# Side-chain replacements in a nanobody directed at a TIGR02584 family protein

The site considered here, on a TIGR02584 family CRISPR-associated protein from Piscirickettsiaceae, mixes charged and nonpolar groups closely. One helix presents arginines and an aspartate alongside methionine and phenylalanine, with strands and polar loops nearby. A binder must cover the nonpolar surface while compensating the polar groups for the water it displaces.

Target sequence: MAHVTNKPIKKILFSILGTSPQILTETVYALTQNDPKFIPDEIFVLTTGFGAEQCIRGLFQANGGWFNKLCQIYNLNSIAFSPKHVISIRNDQNEIIQDIRTPEDNRAVANQISRMIRDFTSDPHVDLHVSIAGGRKTMGFYAGYALSMFGRDQDQLSHVLV

Starting nanobody (VHH): QVQLVESVGGLVQPGDSLRLSCAASGPYFETWTFAWFRQVPGKEREFVSHIGMTGFARYADSVEGRFTISRDSAKRTVYLQMNTLAPEDTAAYYCAAETWRGGDPEDPESFDSWGQGTLVTVSS

All structures and binding outcomes described here are computed, not measured. Numbering is sequential along each chain and follows no antibody scheme. Each step makes one or more replacements in the parent, the best design up to that point.

## Step 1: P27I/T31P/E98H

For P27I/T31P/E98H, the model expects binding to fall sharply, and it cannot place the variant reliably. In the parent, CDR1 residue P27 rests against target R90 and N94, while T31 touches target I87 and hydrogen-bonds through its backbone to R115. E98 in CDR3 forms a salt bridge with target R118. Proline restricts the backbone and histidine lacks the negative charge, so either could be costly, but the three effects cannot be separated.

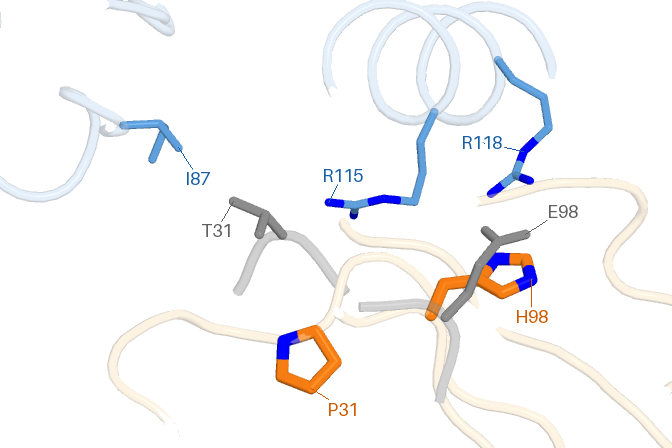
T31P and E98H laid onto the parent's pose near target I87, R115 and R118, with old side chains gray, new ones orange and target residues blue. Here and below, any dashes link polar atoms that lie close in one sampled model; the text counts only contacts that most of the models share.

## Step 2: M53N

The model suggests that M53N leaves affinity far lower than before, with no dependable binding mode. M53 in CDR2 lies against target F44, M116, D119 and F120, and its backbone hydrogen-bonds to D119. A short, polar amide is probably a poor match for this largely nonpolar patch.

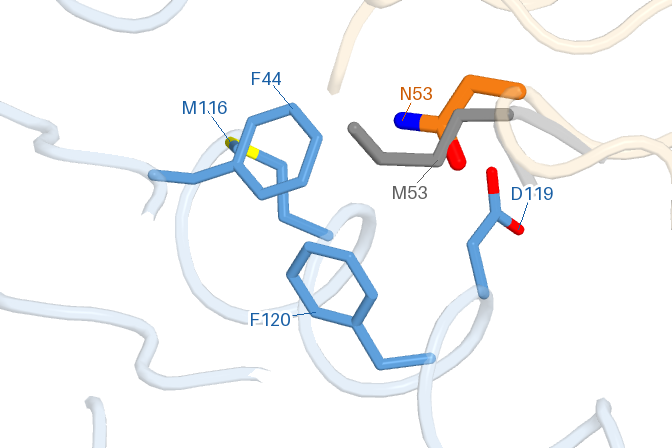
M53N laid onto the parent's pose beside target F44, M116, D119 and F120.

## Step 3: T31L/T33R/F56H

The T31L/T33R/F56H variant is predicted to lose much of its affinity, and its position on the target is uncertain. The parent's T33 hydrogen-bonds to target R118 and D119, and F56 lies against target D123 and P124. Arginine at 33 could crowd that network and repel R118, although the changes at 31 and 56 may also contribute.

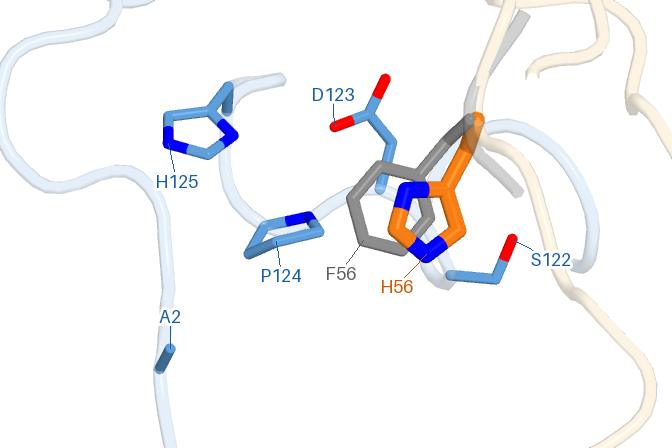
F56H with target A2, S122, D123, P124 and H125.

## Step 4: Y59F

With Y59F, the modelled association seems to hold. Neither residue at this CDR2 position makes a persistent target contact, which is consistent with the hydroxyl being dispensable. The parent retains Y59.

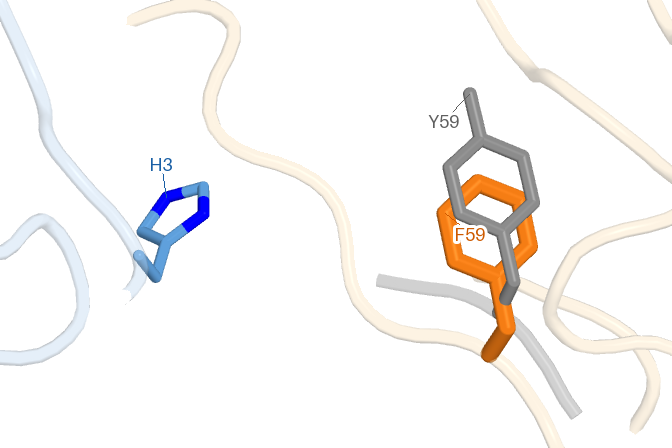
Y59F with target H3.

## Step 5: G52S

The predicted outcome of G52S is a large loss of binding. G52 only grazes target D119, and the serine variant has no well-defined pose. There may be little room for a side chain here, or CDR2 may need glycine's backbone freedom to position M53.

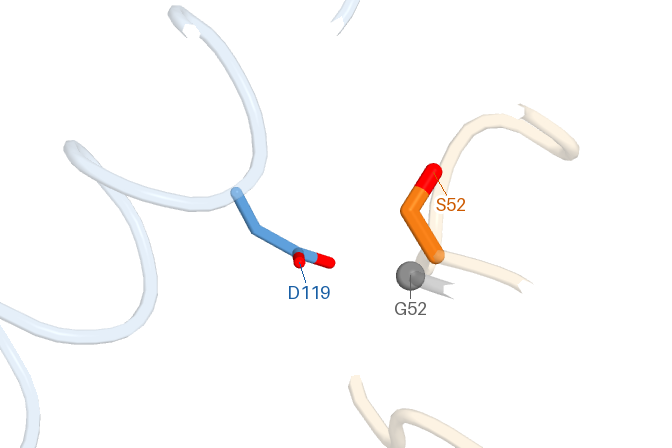
G52S with target D119.

## Step 6: G52R

For G52R, the model expects binding to drop steeply, and the placement is again unreliable. Arginine could in principle pair with target D119, but no such benefit emerges. Since a small neutral residue and a long charged one both fare badly, the likely requirement is glycine itself.

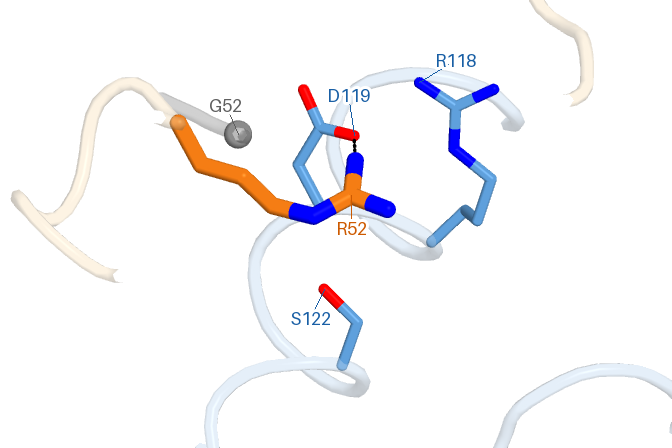
G52R with target R118, D119 and S122.

## Step 7: G103A

The model suggests that G103A leaves affinity about where it was. This CDR3 position hydrogen-bonds to target R118 through its backbone, and alanine preserves that bond. The methyl group appears tolerated but adds no contact, and G103 stays.

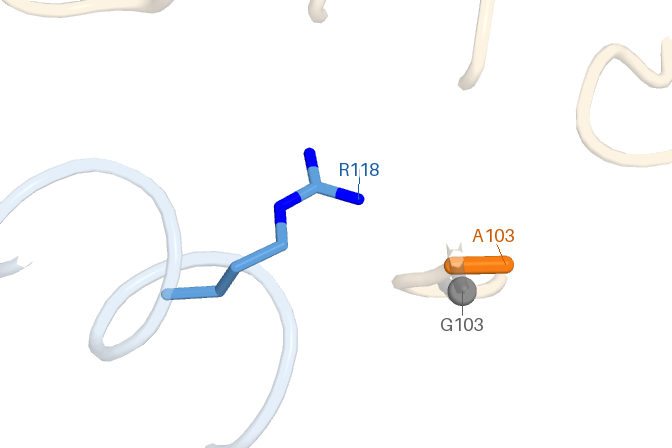
G103A with target R118.

## Step 8: W100K

The W100K variant is predicted to gain affinity and becomes the parent. W100 in CDR3 lies across target N91, D92, A108 and N111. Lysine gives up most of that surface but still touches D92, hydrogen-bonds to its backbone, and uses its own backbone to bond to target R115. The neighbouring binder residue R101 also comes against target N111. A flexible cation plausibly suits this polar, aspartate-bearing edge better than an indole does, although no salt bridge is seen.

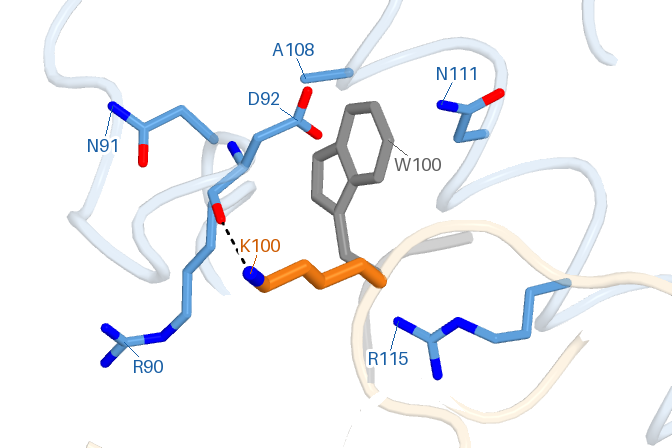
W100K with target R90, N91, D92, A108, N111 and R115.

## Step 9: T31I/F56Y/R58Y

With T31I/F56Y/R58Y, the modelled association seems to improve, and all three replacements are carried forward with K100. I31 keeps threonine's contacts with target I87 and R115 and also reaches M116. Position 56 remains against target D123 and P124, exchanging contact with S122 for H125. Y58, like the arginine before it, hydrogen-bonds to the backbone of target S122. Isoleucine retains β-branching while adding nonpolar surface, which may help, but the gain belongs to the set as a whole.

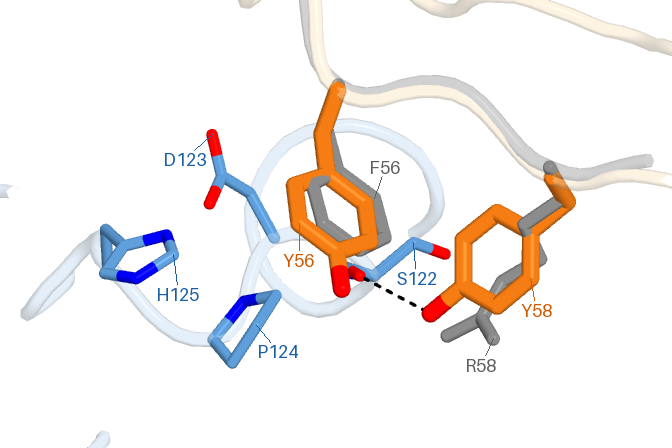
F56Y and R58Y with target S122, D123, P124 and H125.

## Step 10: M53F

The predicted outcome of M53F is a large loss of binding. Phenylalanine meets the same target residues as methionine (F44, M116, D119 and F120) and keeps the backbone bond to D119, while binder Y56 adds contact with target S122. These contacts do not explain the loss. Taken with M53N, the result suggests that the patch needs methionine's flexible shape as well as its nonpolar character.

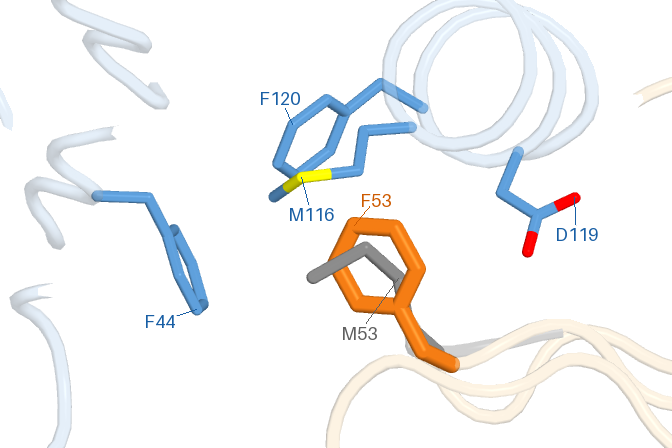
M53F with target F44, M116, D119 and F120.

## Step 11: Y58K

For Y58K, the model expects binding to stay roughly level. Tyrosine's hydrogen bond to the backbone of target S122 disappears, and lysine finds no lasting partner. That bond therefore seems to contribute little, and the parent keeps Y58.

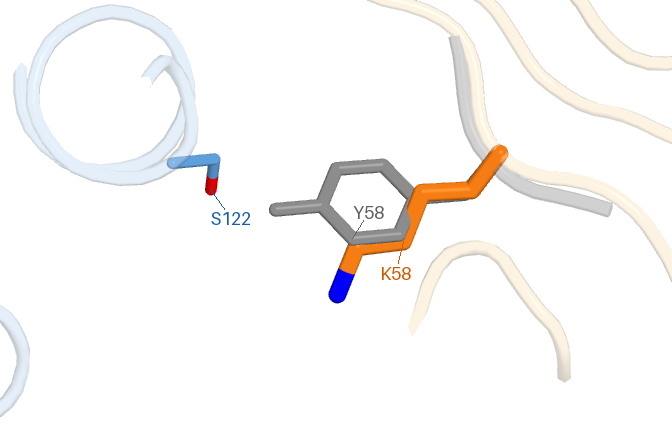
Y58K with target S122.

## Step 12: Y28R

The model suggests that Y28R leaves affinity lower than before. Y28 in CDR1 covers target I87, S88 and R90 and hydrogen-bonds to the S88 backbone. Arginine still touches I87 and bonds to the backbone of target V86 instead, but it brings a positive charge close to R90. Reduced packing and charge repulsion are both plausible causes.

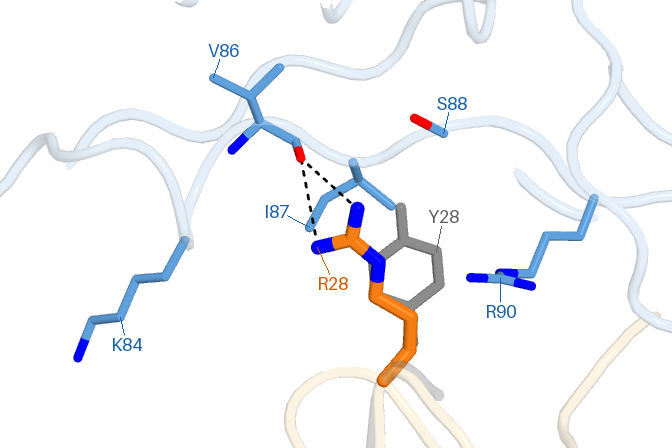
Y28R with target K84, V86, I87, S88 and R90.

## Step 13: Y56K

The Y56K variant is predicted to lose a great deal of affinity, and no trustworthy pose is obtained. Y56 lies against target D123, P124 and H125, where a flat ring can rest on the proline. Lysine apparently cannot replace that surface, despite the nearby aspartate. Both phenylalanine and tyrosine support a defined complex, pointing to a preference for a six-membered aromatic ring.

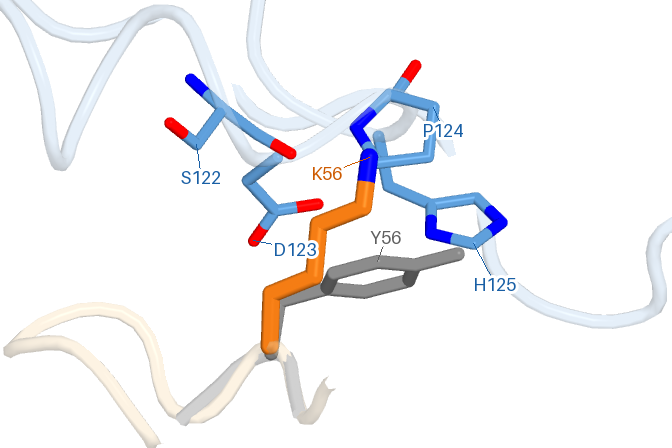
Y56K laid onto the parent's pose beside target S122, D123, P124 and H125.

## Step 14: G102F

With G102F, the modelled association seems to strengthen, and the variant becomes the parent. G102 in CDR3 only brushes target N111, R115 and R118. Phenylalanine sits against all three and extends to S114, M149 and F150. Binder K100 gains a backbone hydrogen bond to target N111, and R101 gains one to R115 while losing its packing against N111. The ring probably fills vacant space between the arginines and nonpolar residues, steadying the loop.

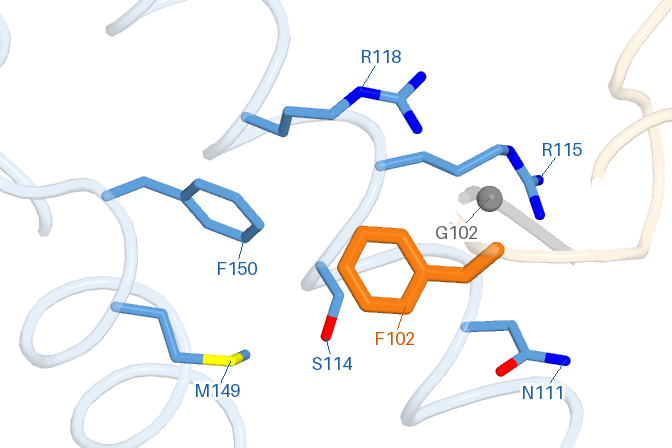
G102F with target N111, S114, R115, R118, M149 and F150.

## Step 15: T54A

The predicted outcome of T54A is a severe loss of binding, with a shift in pose. T54 in CDR2 contacts target F120 and D123 and hydrogen-bonds to the latter, whereas alanine touches only F44. CDR1 moves too: Y28 leaves target I87 and S88 for D92, and E30 replaces P27 against target R90. Threonine's hydroxyl and methyl groups may together keep the binder in register.

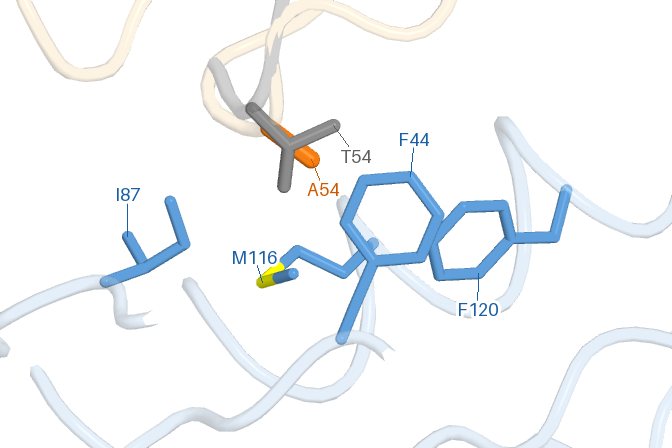
T54A, with the parent binder laid onto the new pose, near target F44, I87, M116 and F120.

## Resulting design

The best design overall is the step 14 variant, T31I/F56Y/R58Y/W100K/G102F. It is predicted to bind far better than the starting nanobody, and its interface is modelled with confidence. In this complex, I31 touches only target I87, and Y56 also reaches target H3.

Final sequence: QVQLVESVGGLVQPGDSLRLSCAASGPYFEIWTFAWFRQVPGKEREFVSHIGMTGYAYYADSVEGRFTISRDSAKRTVYLQMNTLAPEDTAAYYCAAETKRFGDPEDPESFDSWGQGTLVTVSS

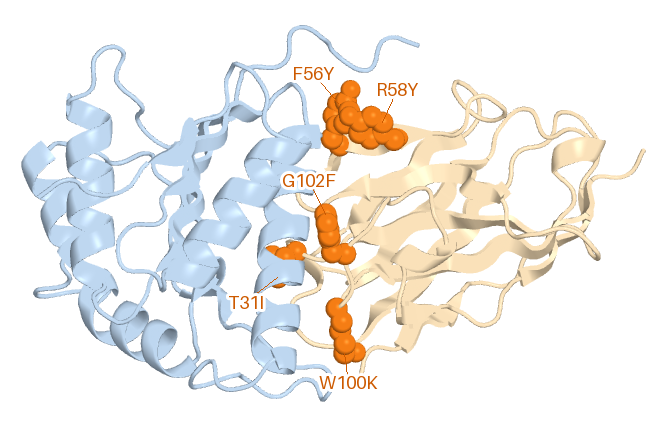
The whole final complex, with the target pale blue, the binder pale orange and side chains that differ from the start as orange spheres.

## What the target wants from a binder

The predictions favor a CDR2 with glycine at 52, flexible nonpolar methionine at 53 against target F44, M116 and F120, threonine at 54 bonding to D123, and phenylalanine or tyrosine at 56 over P124. In CDR3, they favor lysine over tryptophan at 100, beside target D92, and an aromatic ring at 102 reaching M149 and F150. In CDR1, they favor tyrosine at 28 along target I87 and S88.

Binder T33 and E98 supply polar partners for target R118, with T33 also engaging D119. Keeping them is prudent, although neither is tested alone, and I31 is likewise supported only in combination. Positions 58, 59 and 103 tolerate the single replacements tried.

The predictions argue against a side chain at 52, a polar amide or rigid ring at 53, truncation at 54, lysine at 56, and a positive charge at 28 near target R90.